# Side-chain changes in a minibinder against DevR

The target was the transcriptional regulatory protein DevR (DosR).

Target sequence: MNTSNIRTFIVEDNATIRENLVGTLREVARIDPIGQAESEAEGTRWLTVNLSQWDLAIVDLFLKDGTGFRVLEACRDREPGQKMVVLSNYATPEMRRKCAMLGADAVFDKATEVEDLIDFCVRQRQALFRSPPSGMASAQPSEPSTRSRQTPLRH

Starting binder sequence: QYSAFNYSKSPRHQAARARLHDAMEQKPDPTVTPKGVERLRDNADDILDENGLGDGAAARRRAKQ

The two are predicted to dock like this:
């Protein structure tokens, strides 16, 4: 049974950021995160043990006990509907490329792209509740563009 | 089905976004330092090498000491 909640897990060791991210996801995106981790080891374990049980992971690269790169790499072979995004204080073009090579679906800078992160989360929630998989061209997003809308074209 | 753009214009939602933005801009995490960045980069390069995706950056950085 499909619920209204996109199952979101957060890997972030800064409590203030984590609490405000959860609050904003709840208020703006109507997403209630299903769990959180503060370290590479905890995040990696949870996401891989529960691979079929989450839809979105939001991962920080700087973690007190490791890095988000290992979390990305550990989940690189996942289901197409499972999205991993990075939220980082240091999202240089170089770091973005490396994240993408390790399977990240998007990278957002904490200082300048917080709104883009929230918009991504809202769009992912909308995508899960759109019409059934479309027989129309490329309902399967392989494109970098994530601008999706409900379409009145089917039925 | 409600559009994400219309939903995001609420003053209350804008206030929540503003609070998150402020939390993100507060004093930098102590681990975000030149050495921390170098370690992060080296870690990424090591992991890419392990997966056959490296470009030699890890080896070049180790040679610098």
């Amino acid at each position: 049974m499909n619920t209204s909640n996109i199952r979101t897990f957060i890997v972030e060791d800064n409590a203030t950021i984590r609490e405000n991210l959860v609050g904003t996801l709840r208020e703006v995106a109507r997403i209630d995160p299903i769990g959180q981790a503060e370290s590479e080891a905890e995040g990696t374990r949870w996401l891989t043990v529960n691979l079929s049980q989450w839809d979105l992971a939001i991962v920080d690269l700087f973690l007190k006990d490791g890095t988000g790169f290992r979390v990305l790499e550990a989940c690189r072979d996942r289901e197409p509907g499972q999205k991993m995004v990075v939220l980082s204080n240091y999202a240089t073009p170089e770091m973005r490329r490396k994240c993408a090579m390790l399977g990240a679906d998007a990278v957002f800078d904490k200082a300048t792209e917080v709104e883009d992160l929230i918009d991504f989360c809202v769009r992912q929630r909308q995508a899960l509740f759109r019409s059934p998989p479309s027989g129309m061209a490329s309902a399967q997003p392989s494109e970098p563009s994530t601008r999706s809308r409900q379409t009145p074209l089917r039925h | 089905q409600y559009s994400a753009f219309n939903y995001s214009k609420s003053p209350r939602h804008q206030a929540a976004r503003a609070r998150l933005h402020d939390a993100m801009e507060q004093k930098p995490d102590p681990t975000v330092t030149p050495k921390g960045v170098e370690r992060l980069r080296d870690n990424a390069d090591d992991i890419l090498d392990e997966n056959g995706l490296g470009d030699g950056a890890a080896a070049r950085r180790r040679a610098k000491q």

All structures and effects on binding were computational predictions, not measurements.

## 1. Asn6 to Phe

Changing binder Asn6 to Phe was expected to enhance affinity, and this variant became the parent sequence, the basis for subsequent changes and comparisons. Neither residue made steady contact with the target from this loop position, so the contacts did not explain the gain.

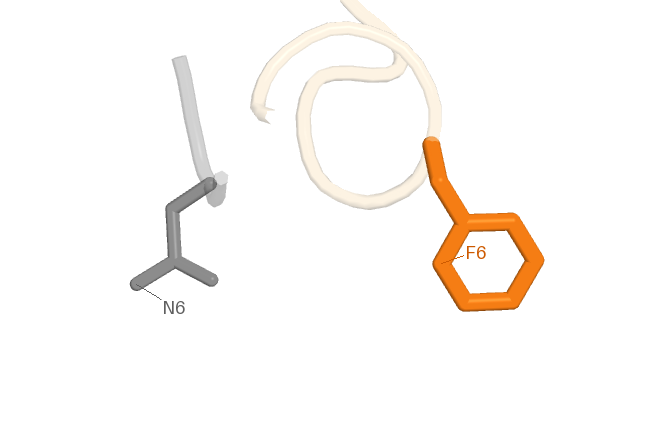
Asn6 to Phe, with the old binder laid onto the new pose, the old side chain gray and the new one orange; target residues, blue in other close-ups, are too distant to appear. These views use one predicted model apiece and draw its polar contacts as dashes; some don't hold up in repeat predictions, and the text doesn't count them.

## 2. Asn43 to Met

The Asn43 to Met variant was predicted to bind worse and was set aside. In the binder's second helix, Asn43 both rested against target Thr67 and hydrogen-bonded to it. Methionine kept the packing but lost the bond, suggesting that the threonine's hydroxyl was better served by a polar partner.

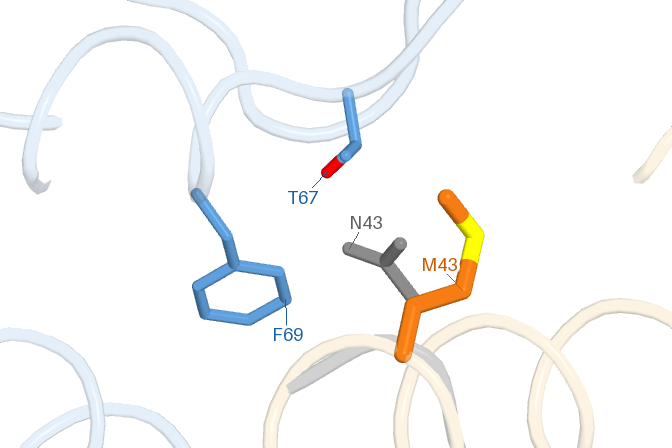
Binder Asn43 to Met, beside target Thr67 and Phe69.

## 3. Glu50 to Tyr

Changing Glu50 to Tyr was expected to reduce affinity sharply, so glutamate stayed. This second-helix residue had formed a salt bridge with target Arg70, which a neutral aromatic ring could not reproduce. Losing that charge pair was a plausible cause, although the variant could not be placed reliably on the target.

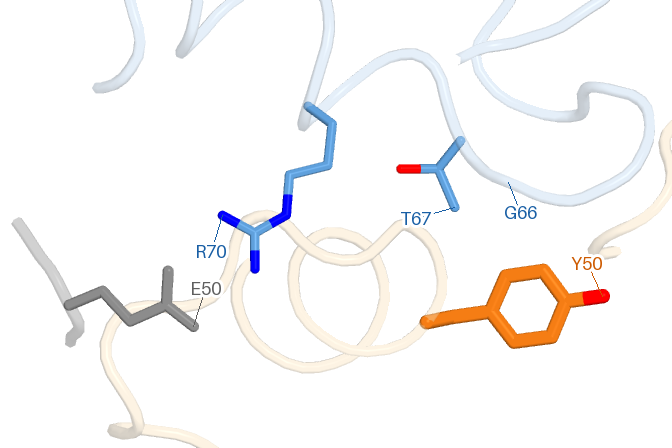
Binder Glu50 to Tyr, laid onto the parent's pose near target Gly66, Thr67 and Arg70.

## 4. Ala23 to Glu

With Ala23 changed to Glu in its first helix, the binder was predicted to bind worse, and the change was dropped. Both residues lay against target Thr16 and Asn20. Binder Arg19 gained a salt bridge to target Glu27, while the contacts lost included that of binder His21 with target Val114. A large, charged side chain may have been costly to accommodate where a methyl group sufficed.

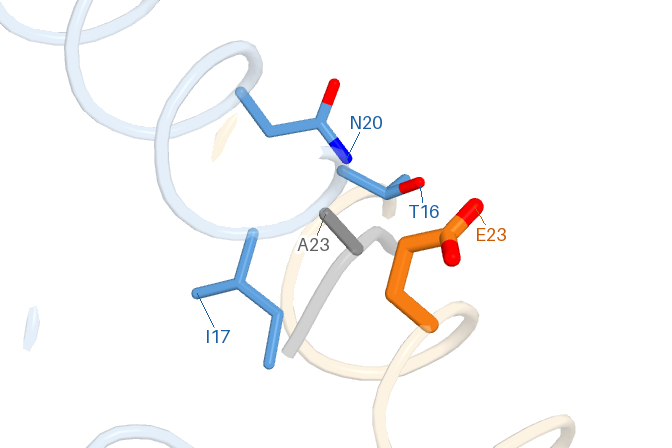
Binder Ala23 to Glu, with target Thr16, Ile17 and Asn20.

## 5. Arg41 to Tyr

Reduced affinity was expected from changing Arg41 to Tyr, and the parent sequence was retained. From the second helix, arginine had hydrogen-bonded to target Tyr90 and formed a salt bridge with target Glu94. Tyrosine lay against the target's Tyr90, Glu94, Met95 and Lys98, and hydrogen-bonded to Glu94. Its broader packing brought no net benefit, perhaps because a rigid ring suited the site less than a flexible chain.

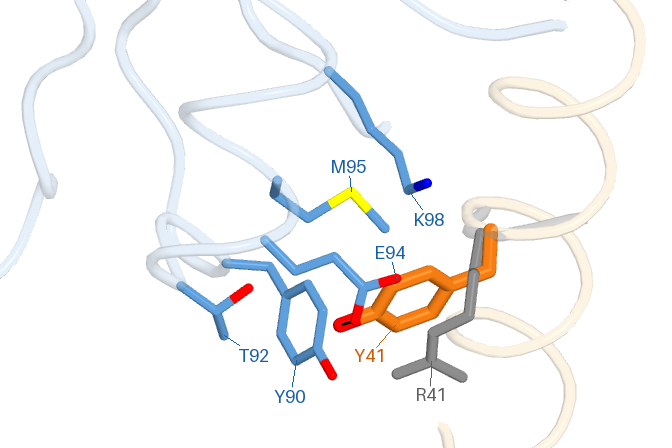
Binder Arg41 to Tyr, among target Tyr90, Glu94, Met95 and Lys98.

## 6. Asn43 to Tyr

The variant carrying Asn43 to Tyr was predicted to bind worse and was not kept. Tyrosine reached target Arg70 as well as Thr67, but the hydrogen bond to Thr67 disappeared and the binder shifted on the target. Together with the methionine result, this suggested that a short, well-placed amide mattered more here than added surface.

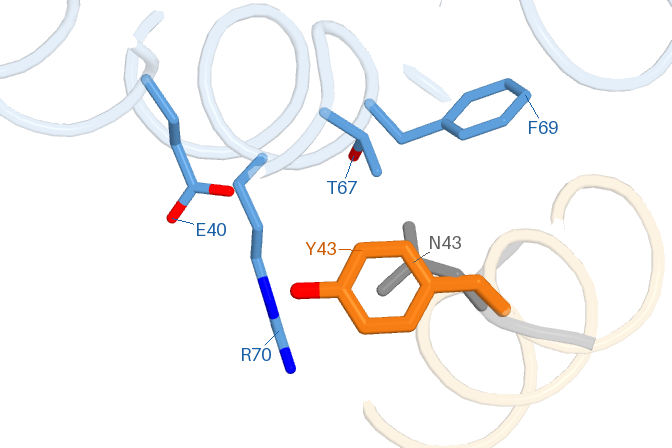
Binder Asn43 to Tyr, with target Glu40, Thr67, Phe69 and Arg70.

## 7. Leu48 to Arg

Changing Leu48 to Arg was expected to reduce affinity greatly, and leucine remained. It had extended from the second helix onto target Lys98, Met101 and Leu102. No dependable binding arrangement emerged for the variant. Arginine would have brought a positive charge onto a largely nonpolar patch beside a lysine, a likely mismatch on both counts.

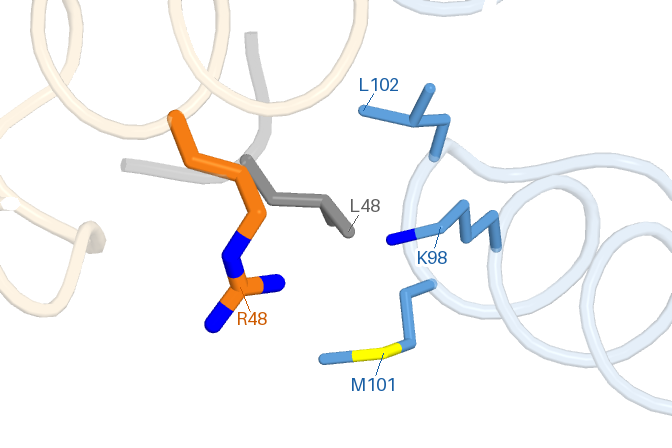
Binder Leu48 to Arg, with target Lys98, Met101 and Leu102.

## 8. His21 to Met and Arg41 to Met

Together, His21 to Met and Arg41 to Met left predicted affinity about the same, and neither was carried forward. In the first helix, Met21 touched target Val114 as histidine had. Met41 gave up arginine's salt bridge and hydrogen bond but lay along target Glu94, Met95 and Lys98. Flexible packing may have compensated, or the two changes may have offset each other.

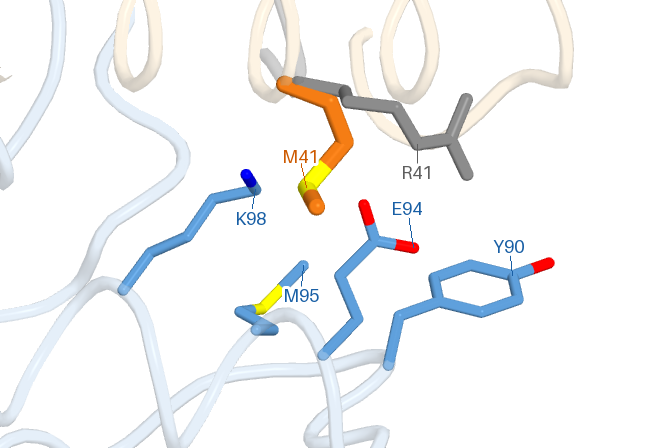
Binder Arg41 to Met, near target Tyr90, Glu94, Met95 and Lys98.

## 9. Ala44 to Leu

The Ala44 to Leu variant was predicted to bind worse and was discarded. In the second helix, alanine had contacted target Phe69 and Lys98, and leucine added Leu102. Meanwhile, binder Arg41 lost its salt bridge to target Glu94, and binder Glu50 approached the like-charged target Glu73. Leucine's shape may have fitted poorly, although the contacts did not establish a cause.

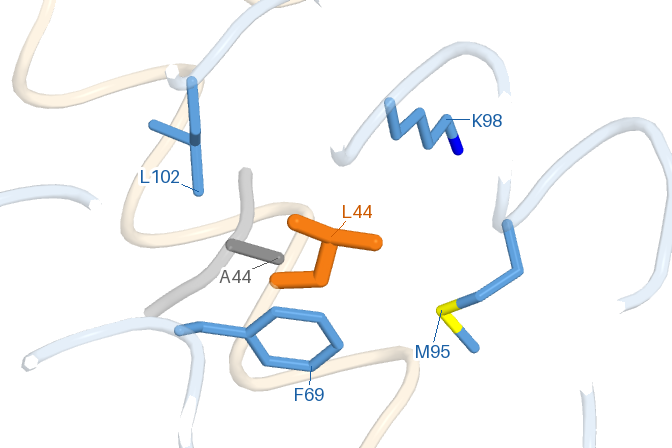
Binder Ala44 to Leu, facing target Phe69, Met95, Lys98 and Leu102.

## 10. His13 to Ile

Changing His13 to Ile was expected to leave affinity essentially unchanged, so the parent sequence stood. Isoleucine preserved this first-helix position's contact with target Val28, but its side chain could not hydrogen-bond to the backbone of target Glu27 as histidine had. New packing of binder Phe5 against target Val28 and Ile118 may have made up the difference.

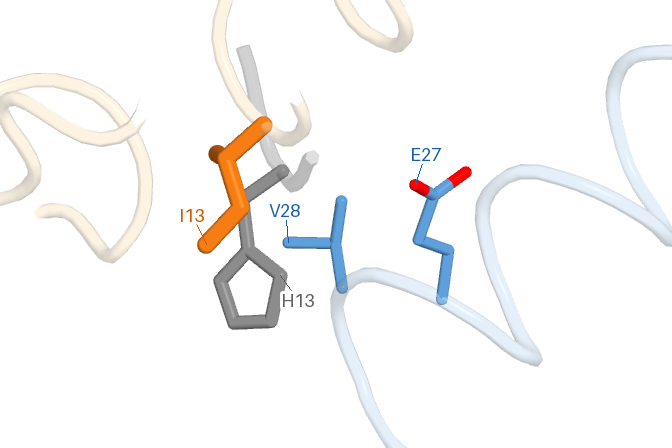
Binder His13 to Ile, beside target Glu27 and Val28.

## 11. His13 to Gln and Lys27 to His

The variant combining His13 to Gln with Lys27 to His was predicted to bind better and became the parent sequence. Gln13 kept the hydrogen bond to the backbone of target Glu27 and packed against both that residue and Val28. In the loop after the binder's first helix, Lys27 had lacked a steady partner, whereas His27 hydrogen-bonded to target Asn14 and settled against Asn14, Thr16 and Ile17.

Nearby, binder Asp29 gained contact with target Phe62 and hydrogen bonds with target Asn89. A better-anchored loop was a plausible explanation, but neither change was tested alone, so the credit belonged to the pair.

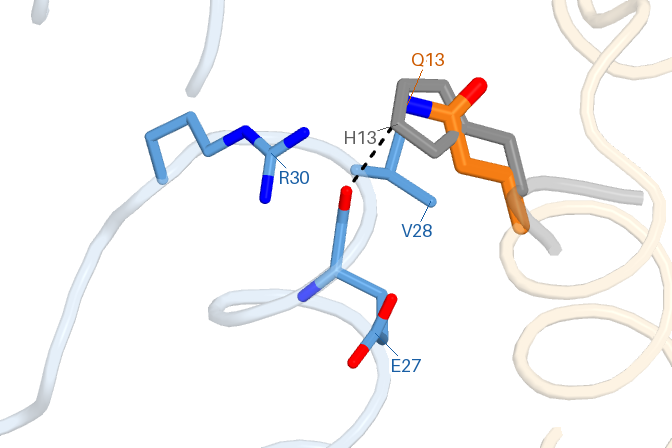
Binder His13 to Gln, with target Glu27, Val28 and Arg30.

## 12. Ala44 to Ile

Predicted affinity held roughly level when Ala44 was changed to Ile, and alanine was retained. In this parent it touched only target Phe69, while isoleucine also reached Met95, Lys98, Cys99 and Leu102. As with leucine, binder Arg41 lost its salt bridge and binder Glu50 neared target Glu73. Isoleucine's wider packing may have repaid those costs, though the two variants came from different parents.

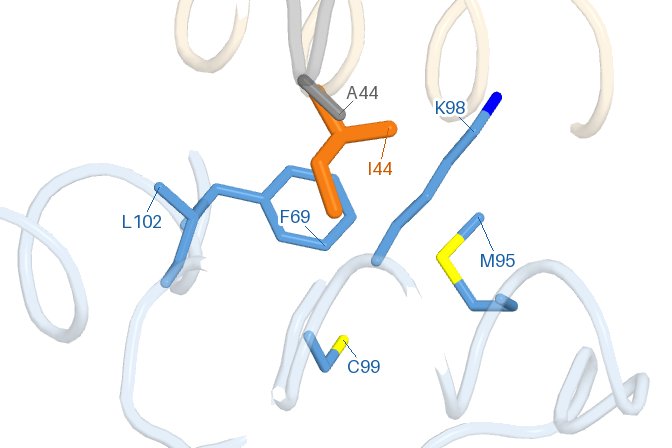
Binder Ala44 to Ile, among target Phe69, Met95, Lys98, Cys99 and Leu102.

## 13. Ala16 to Ile

Changing Ala16 to Ile was expected to reduce affinity, and the variant went no further. Both residues met target Thr24 and Glu27, but only alanine's backbone hydrogen-bonded to Thr24. Binder Gln13, His27 and Asp29 also lost hydrogen bonds to the target. The branched side chain may have kept the first helix from seating closely.

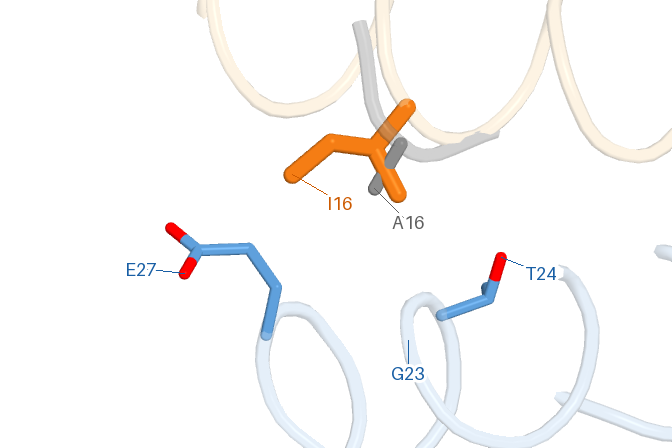
Binder Ala16 to Ile, against target Gly23, Thr24 and Glu27.

## 14. Leu40 to Val

The Leu40 to Val variant was predicted to bind about as well as the parent sequence and was not adopted. From the second helix, valine retained contact with target Phe62 and Phe69 while exchanging Thr67 for Met95. Binder Arg39 gained a hydrogen bond to the backbone of target Gly66, and binder Asp29 lost some polar contacts. A smaller hydrophobic residue apparently sufficed against the aromatic rings.

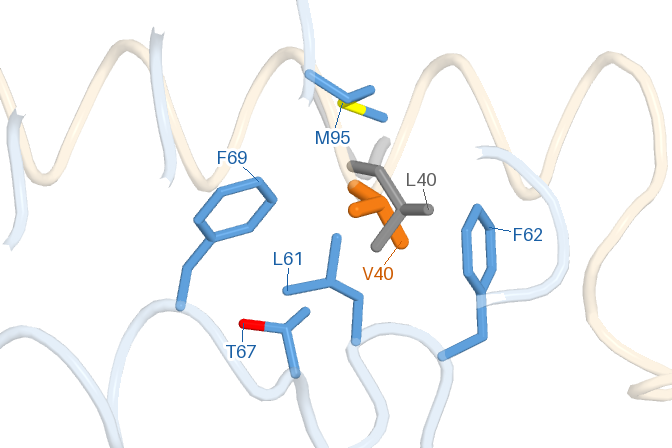
Binder Leu40 to Val, with target Leu61, Phe62, Thr67, Phe69 and Met95.

## 15. Leu40 to Arg

With Leu40 changed to Arg, the binder was predicted to bind worse, so leucine stayed. Leucine's contacts with target Phe62, Thr67 and Phe69 vanished, and arginine found no lasting partner. The binder moved, separating its Val37 from target Tyr90 and its Arg41 from target Glu94. Given the tolerance for valine, this patch seemed to need nonpolar character more than an exact size.

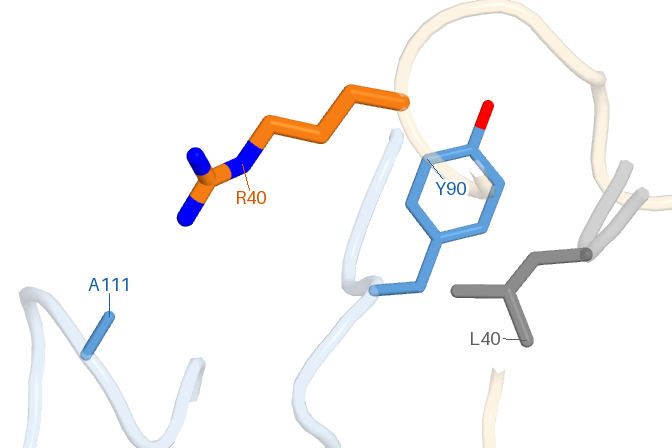
Binder Leu40 to Arg, with the old binder laid onto the new pose and target Tyr90 and Ala111 drawn.

## 16. His21 to Asp and Glu50 to Leu

Combining His21 to Asp with Glu50 to Leu was expected to reduce affinity severely, and both were dropped. In the parent, His21 touched target Val114 and hydrogen-bonded to target Glu115, while Glu50 paired with target Arg70. The variant's placement was too uncertain to assign contacts. Aspartate may have repelled Glu115, and leucine could not form the salt bridge, but their effects could not be separated.

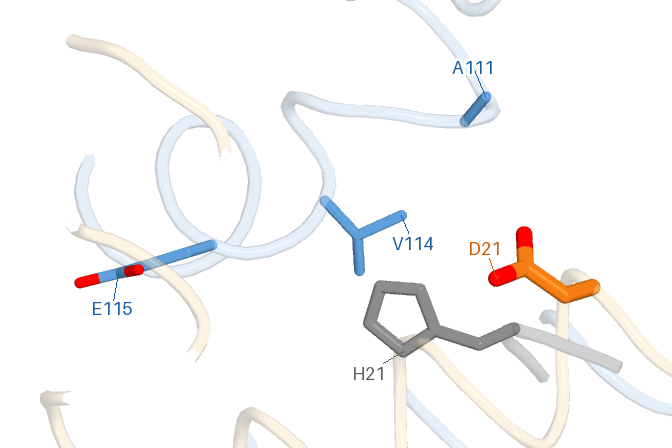
Binder His21 to Asp, with target Ala111, Val114 and Glu115.

## 17. Thr31 to Arg

Changing Thr31 to Arg was expected to enhance affinity, and the variant became the parent sequence. In the loop between the first two helices, threonine had only grazed target Phe62. Arginine formed a salt bridge with target Asp13, lay along target Phe62 and Leu63, and hydrogen-bonded to both their backbones. Its long chain and charged tip apparently gained enough to outweigh binder Asp29's loss of a hydrogen bond to target Asn89 and a salt bridge to target Lys110.

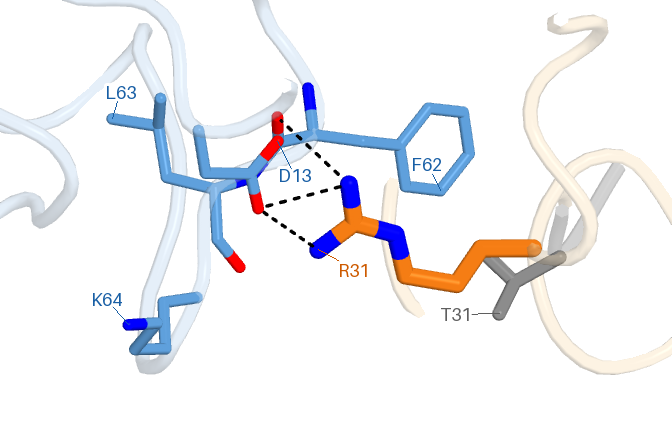
Binder Thr31 to Arg, near target Asp13, Phe62, Leu63 and Lys64.

## 18. His21 to Met and Met24 to Ala

The variant pairing His21 to Met with Met24 to Ala, both in the first helix, was predicted to bind worse and was set aside. Met21 touched target Ala111 and Val114 but lacked histidine's hydrogen bond to Glu115. Ala24 retained contact with target Lys110 but no longer reached Ile17 or Val114, and binder His27 lost packing as well. Reduced nonpolar coverage, the missing bond or both could have been responsible.

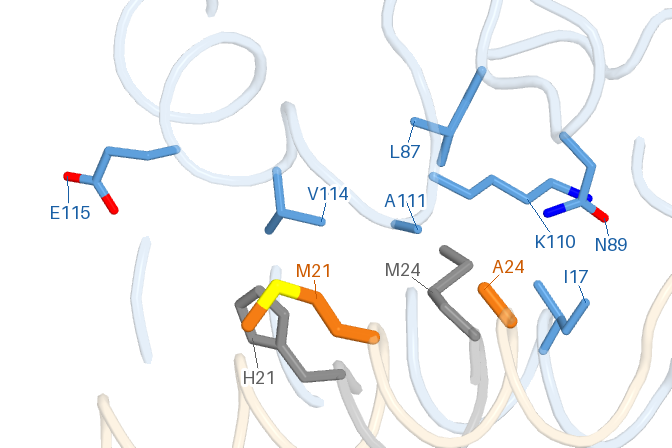
Binder Met24 to Ala and His21 to Met, with target residues including Ile17, Lys110, Ala111, Val114 and Glu115.

## The resulting design and what the predictions favored

The best design was variant 17, which carried Asn6 to Phe, His13 to Gln, Lys27 to His and Thr31 to Arg. It was predicted to bind far better than the starting sequence, with a confidently modelled interface.

Final binder sequence: QYSAFFYSKSPRQQAARARLHDAMEQHPDPRVTPKGVERLRDNADDILDENGLGDGAAARRRAKQ

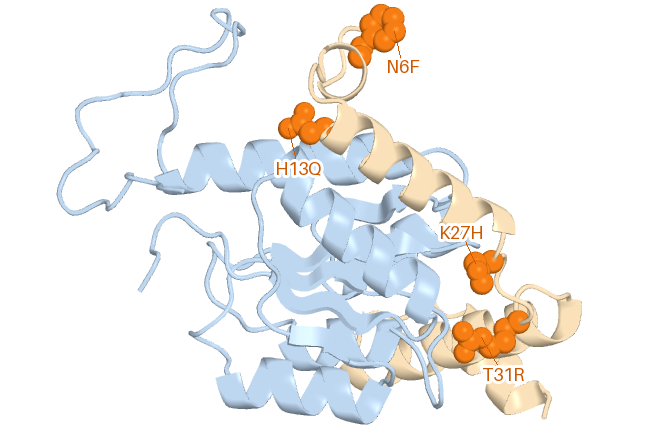
The final complex, with the target pale blue, the binder pale orange and side chains that differ from the start as orange spheres.

Along the binder's first helix, the predictions favored small residues at positions 16 and 23, with hydrophobic Leu20 and Met24 covering target Ile17, Leu21 and Val114. Polar partners flanked them: binder Arg12 and Gln13 for target Glu27, and binder Arg17 and His21 for target Glu115. In the following loop, they favored side chains able both to pack and to hydrogen-bond, namely His27 (introduced with Gln13) at target Asn14, and Arg31 at target Asp13, Phe62 and Leu63. Binder Phe6 was favored without an evident contact.

On the second helix, the preferred design placed nonpolar Leu40, Ile47 and Leu48 over target Phe62, Phe69, Met101 and Leu102. Binder Asn43 supplied a short amide for target Thr67, while binder Arg41, Asp45 and Glu50 complemented the charges of target Glu94, Lys98 and Arg70, respectively.

The predictions argued against arginine at binder position 40 or 48, isoleucine at 16, glutamate at 23, tyrosine at 41 and larger replacements for Asn43. Both variants lacking Glu50 were predicted to bind far worse, and enlarging Ala44 added contacts without benefit. Overall, the predictions favored preserving the helices' close fit and charge pairs while giving the loop between them polar side chains that reached the target.